Student: The target is an anti-sigma regulatory factor from Eubacteriales: MKSADTVSLCIPLKAEYVSVVRLTASGVASRAGFDIDSIEDIKVALSEVLGKIIENQPSIDRINIDFVLQGDGISVNIDIPESIPDLFNNEEDKFALAIIKSLMDDMEMIRQDHIVITMVKKLGKAV

The starting minibinder is: MSRREREILRIAERIFEYLERVFKRRGFSPEFMKHIIRKLAENNPGEPELMRVLRELHRRKYGI

All structures and effects on binding discussed here are a model's predictions, not measurements.

What does Ile15Leu do in the binder's first helix?

Tutor: Ile15 rests against the target's Phe95. With leucine, the modelled interface improves greatly, and this variant becomes the current lead. Leu15 meets the same ring, and the binder's Asn43 gains packing against the target's Ser102. Leucine branches farther from the backbone than isoleucine, so it may fit the ring better and suit the helix more.

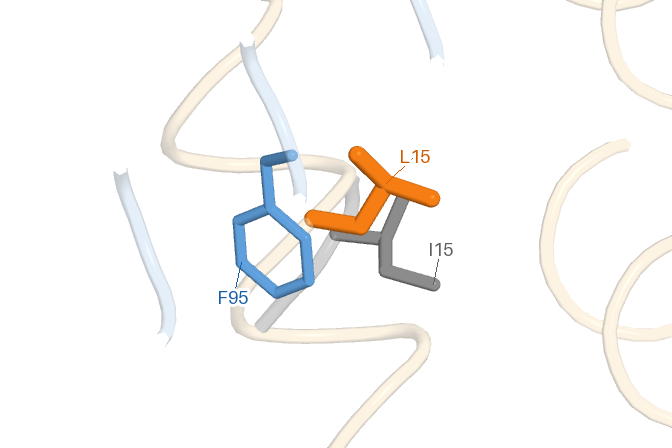
Ile15Leu beside the target's Phe95, with the old side chain gray, the new one orange and target residues blue. These views use one predicted model apiece and draw its polar contacts as dashes; the discussion ignores those that don't recur across predictions.

Student: What about Phe28Leu, in the binder's loop?

Tutor: In the current lead, Phe28 has no consistent contact with the target. The substitution is predicted to be neutral, so phenylalanine stays. Leu28 does lie against the target's Glu40 and Val44, but those contacts apparently add little.

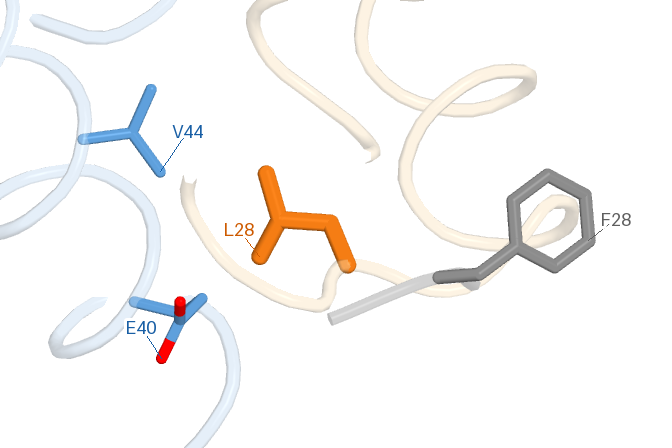
Phe28Leu with the target's Glu40 and Val44.

Student: How do Arg26Asp and Met51Phe fare together?

Tutor: Arg26, in the first helix, touches the target's Val44 and sits near its Arg22, another positive charge. Met51, in the third helix, has no regular target partner. Predicted affinity rises, and both substitutions enter the current lead. Asp26 forms a salt bridge with Arg22, while Phe51 stays off the interface. Turning repulsion into attraction is the likeliest explanation, though neither substitution is tested alone.

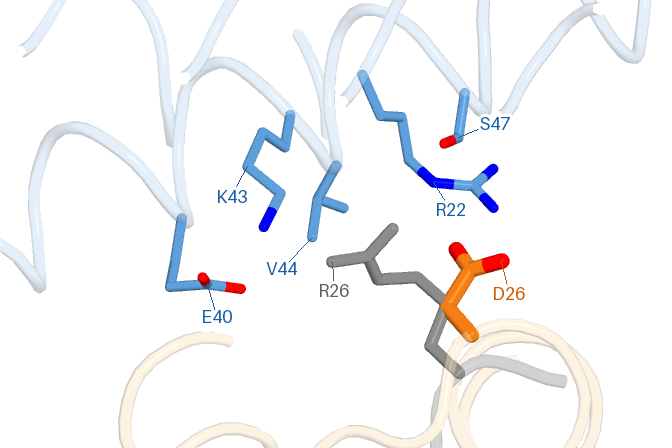
Arg26Asp among the target's Arg22, Val44 and Ser47.

Student: And Leu40Glu, in the binder's second helix?

Tutor: Leu40 nestles against the target's Ala98 and Ile99. The modelled interface deteriorates sharply, and leucine is retained. The variant cannot be placed reliably on the target, so its contacts are unknown. Pressing a carboxylate against that nonpolar patch would probably strip away its water without supplying a compensating partner.

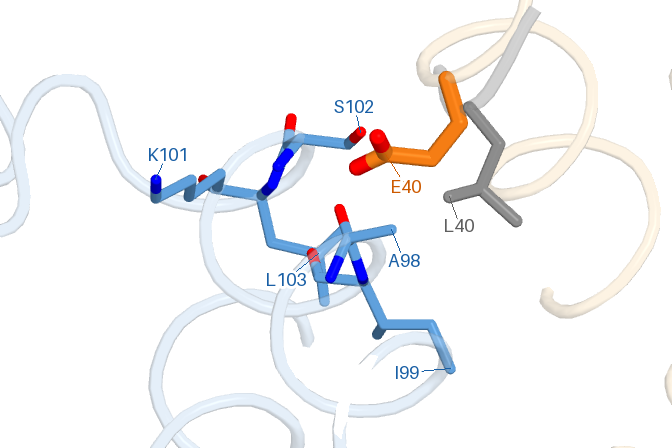
Leu40Glu laid onto the earlier design's pose, near the target's Ala98, Ile99 and Ser102.

Student: What happens next door with Lys39Tyr?

Tutor: The binder's Lys39 makes a salt bridge to the target's Asp41 and lies along its Ser102 and Leu103, though close to its positively charged Lys121. Predicted affinity falls steeply, so the current lead stands. No trustworthy binding arrangement emerges with tyrosine. Losing the charge pair may matter, as may fitting a rigid ring where a flexible chain lay.

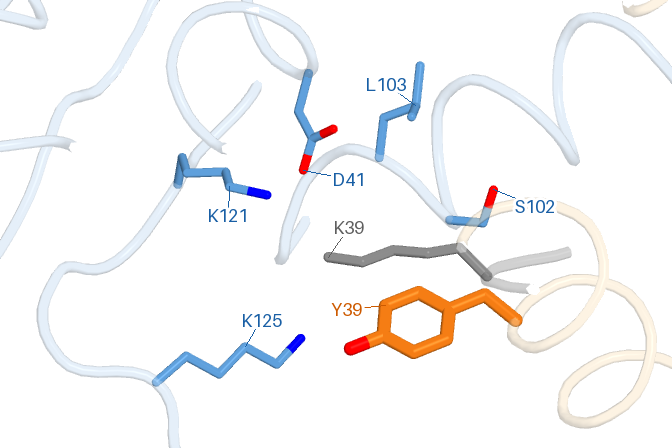
Lys39Tyr with the target's Asp41, Ser102, Leu103 and Lys121.

Student: And a smaller residue there, Lys39Thr?

Tutor: This replaces the same lysine, with its links to Asp41, Ser102 and Leu103 on the target. It is computed to be strongly unfavorable and is dropped. Thr39 keeps only the Ser102 contact. Since a small residue also does badly, bulk alone seems an insufficient explanation. Lysine's reach and charge probably outweigh any repulsion from the target's Lys121.

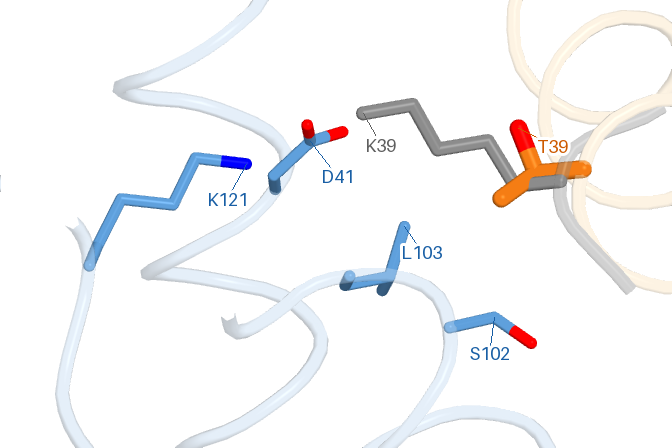
Lys39Thr near the target's Asp41, Ser102, Leu103 and Lys121.

Student: Back in the first helix, what does Arg25Lys do?

Tutor: Arg25 forms a salt bridge with the target's Glu48. Predicted affinity decreases with lysine, so arginine remains. Lys25 has the same charge but holds no lasting contact with the target. Arginine's longer reach and broad guanidinium group may be what allow the pairing.

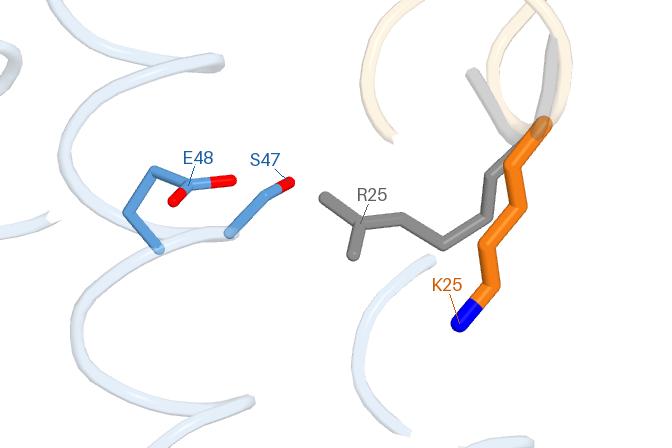
Arg25Lys beside the target's Ser47 and Glu48.

Student: How about Phe32Arg, in the second helix?

Tutor: Phe32 leans on the target's Glu40 and Val44. Predicted affinity is essentially unchanged, and the variant is not adopted. Arg32 still touches Glu40 and adds a salt bridge to the target's Asp41, but the Val44 contact goes, as does the packing of the binder's Lys39 against the target's Ser102. The gains and losses plausibly cancel.

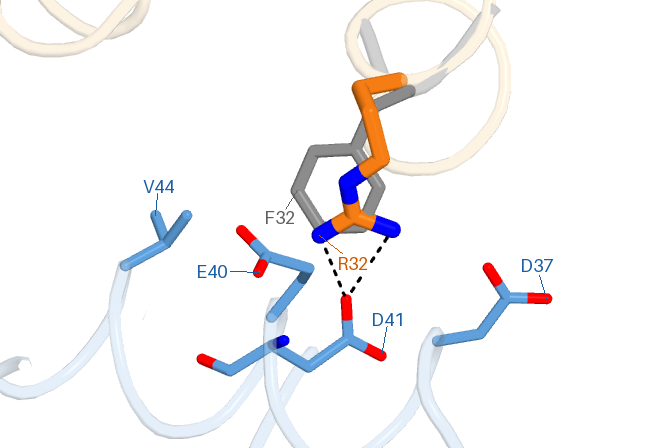
Phe32Arg with the target's Asp37, Glu40, Asp41 and Val44.

Student: What comes of Arg25Ile?

Tutor: Here again the binder gives up the arginine that pairs with the target's Glu48. The substitution is predicted to be deleterious and is left out. Ile25, short and uncharged, finds no stable partner on the target. Two chemically different replacements both lose the salt bridge, which suggests that it contributes.

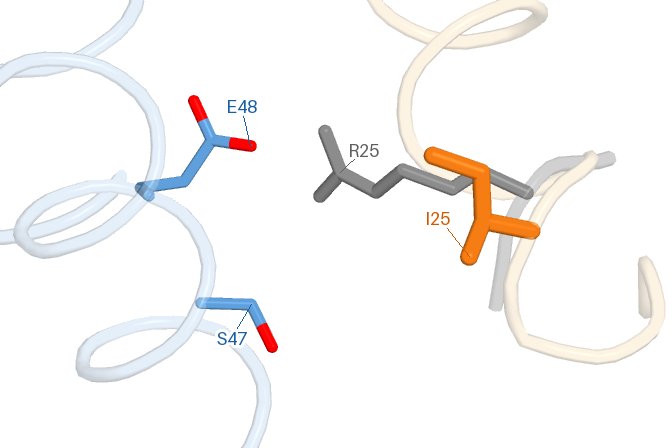
Arg25Ile next to the target's Ser47 and Glu48.

Student: And Arg14Lys, also in the first helix?

Tutor: Arg14 pairs with the target's Glu91 and lies against its Phe95. The modelled interface holds about level, leaving the current lead as it is. Lys14 keeps the Phe95 contact without the salt bridge. That bridge seems dispensable, perhaps because the binder's Arg10 also pairs with Glu91.

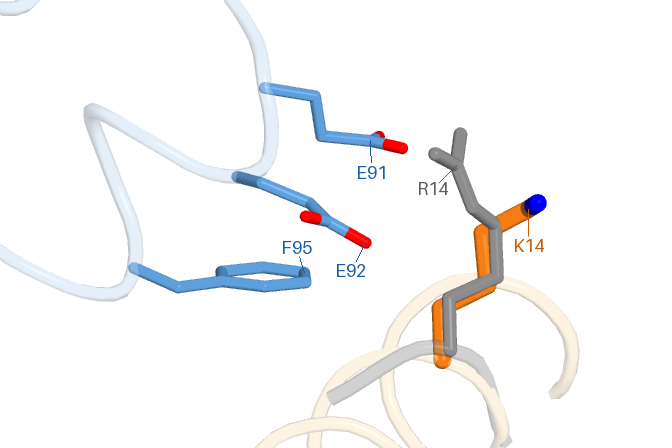
Arg14Lys with the target's Glu91, Glu92 and Phe95.

Student: What if Arg10Asn is combined with Lys39Tyr?

Tutor: Arg10, in the first helix, bridges to the target's Glu91, while Lys39 engages the target's Asp41, Ser102 and Leu103. Predicted affinity decreases greatly, and neither substitution is kept. The binder's placement is too uncertain to assign contacts. Lys39Tyr alone already causes a large predicted loss, so this says little about Arg10Asn.

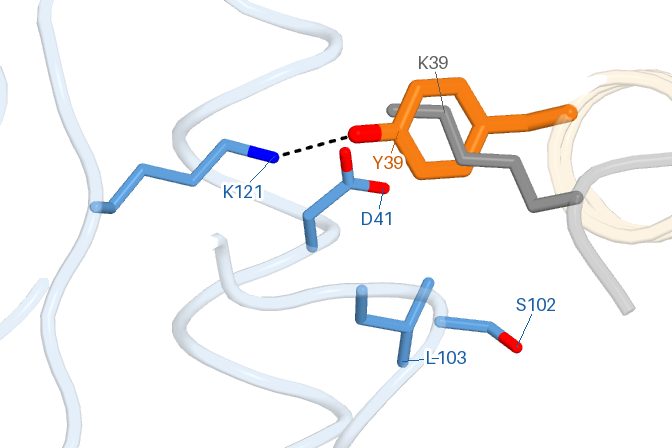
Lys39Tyr in the double variant, with the target's Asp41, Ser102, Leu103 and Lys121.

Student: How does Arg14Lys do alongside Asn43Ala?

Tutor: Arg14 contacts the target's Glu91 and Phe95, and Asn43, in the second helix, touches the target's Ser102. The pair is computed to be neutral and is not carried forward. Lys14 again retains only Phe95, and Ala43 still meets Ser102. A methyl group may be enough for that contact.

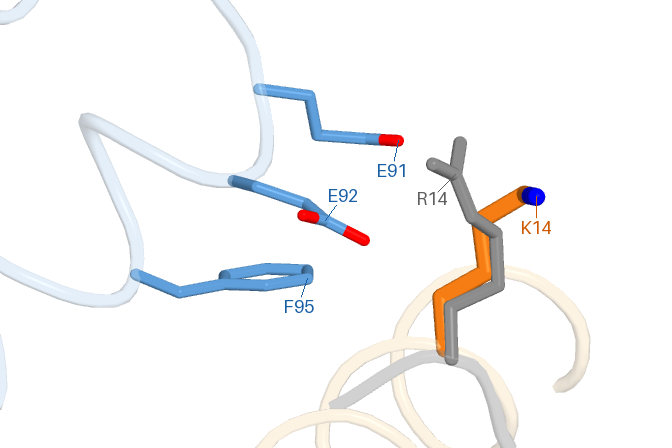
Arg14Lys in the double variant, near the target's Glu91, Glu92 and Phe95.

Student: And Arg10Asn with Lys39His?

Tutor: The original residues form salt bridges with the target's Glu91 and Asp41 respectively, and Lys39 also touches its Ser102 and Leu103. The modelled interface deteriorates severely, so both originals stay. Asn10 has no persistent target contact, and His39 keeps only Ser102. The binder's Asn43 also trades its Ser102 packing for a hydrogen bond to the backbone of the target's Lys101. The loss fits the other results at position 39, but cannot be divided between the two substitutions.

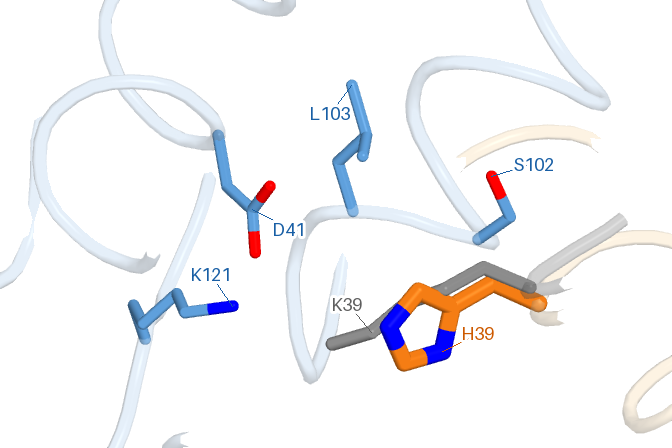
Lys39His among the target's Asp41, Ser102, Leu103 and Lys121.

Student: What does Phe23Ala do?

Tutor: Phe23 sits in the binder's first helix without any sustained contact with the target. Predicted affinity increases, and Ala23 joins the current lead. Alanine does not engage the target either, so the contacts do not explain the gain. Removing the ring might let the binder's helices settle differently, but that is conjecture.

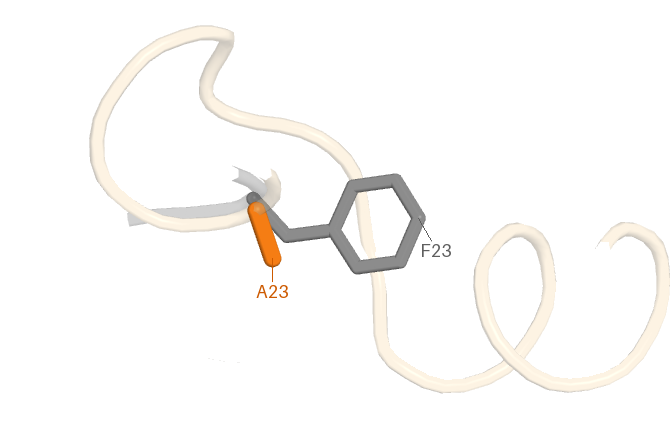
Phe23Ala, with no target residue close enough to be drawn.

Student: What about Asn43Ala by itself?

Tutor: In the current lead, Asn43 both touches and hydrogen bonds to the target's Ser102. Predicted affinity stays about the same, and asparagine is retained. Ala43 preserves the packing without the hydrogen bond, which may be worth little because water can satisfy the same groups.

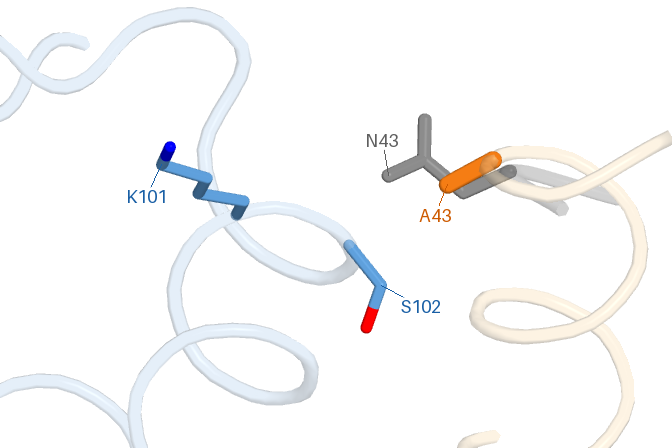
Asn43Ala beside the target's Lys101 and Ser102.

Student: And Leu40Val?

Tutor: The binder's Leu40 now sits against the target's Ala98, Ile99 and Ser102. Valine is predicted to be neutral, so the current lead is unchanged. Val40 reaches the same residues. Taken with the glutamate variant, this suggests that nonpolar character matters more here than exact size.

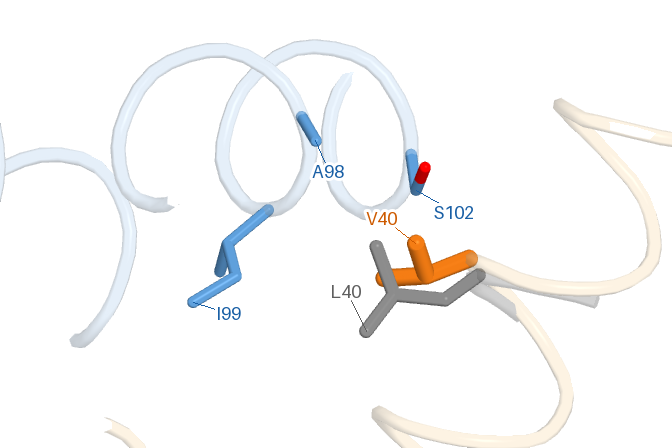
Leu40Val with the target's Ala98, Ile99 and Ser102.

Student: Which design ranks highest overall?

Tutor: The one carrying Ile15Leu, Phe23Ala, Arg26Asp and Met51Phe. Its predicted affinity is far above that of the start, and its interface is modelled with confidence.

Its sequence is: MSRREREILRIAERLFEYLERVAKRDGFSPEFMKHIIRKLAENNPGEPELFRVLRELHRRKYGI

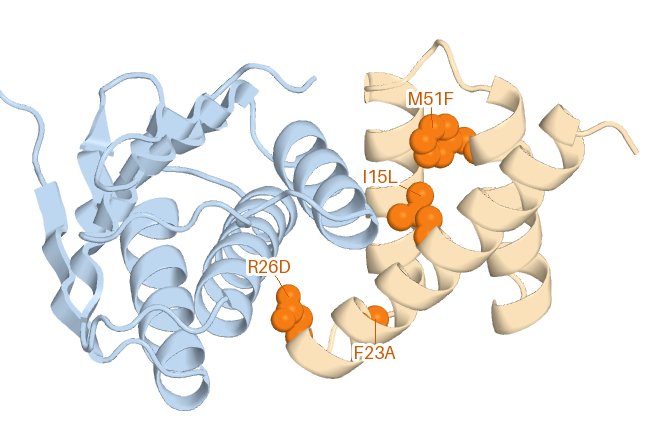
The whole final complex, with the target pale blue, the binder pale orange and side chains that differ from the start as orange spheres.

Student: So what does this target want from a binder?

Tutor: The predictions favor nonpolar side chains against the target's helical stretch of Phe95, Ala98, Ile99 and Leu103. That means leucine over isoleucine at binder position 15, and leucine or valine at 40. The binder's Tyr18, Leu19 and Ile36 also cover this surface, though no variant tests them.

Around that patch, they favor complementary charges with enough reach: arginine at 25 for the target's Glu48, and probably aspartate at 26 for its Arg22. Lysine at 39 is strongly preferred to the replacements tried, although the final model shows its packing against the target's Ser102 and Leu103 without the Asp41 salt bridge. Off the interface, alanine is favored over phenylalanine at binder position 23, while positions 14, 28, 32 and 43 tolerate the substitutions tried.

The predictions argue against placing a negative charge at 40, replacing Lys39 or shortening Arg25, and against assuming that every added contact brings a gain.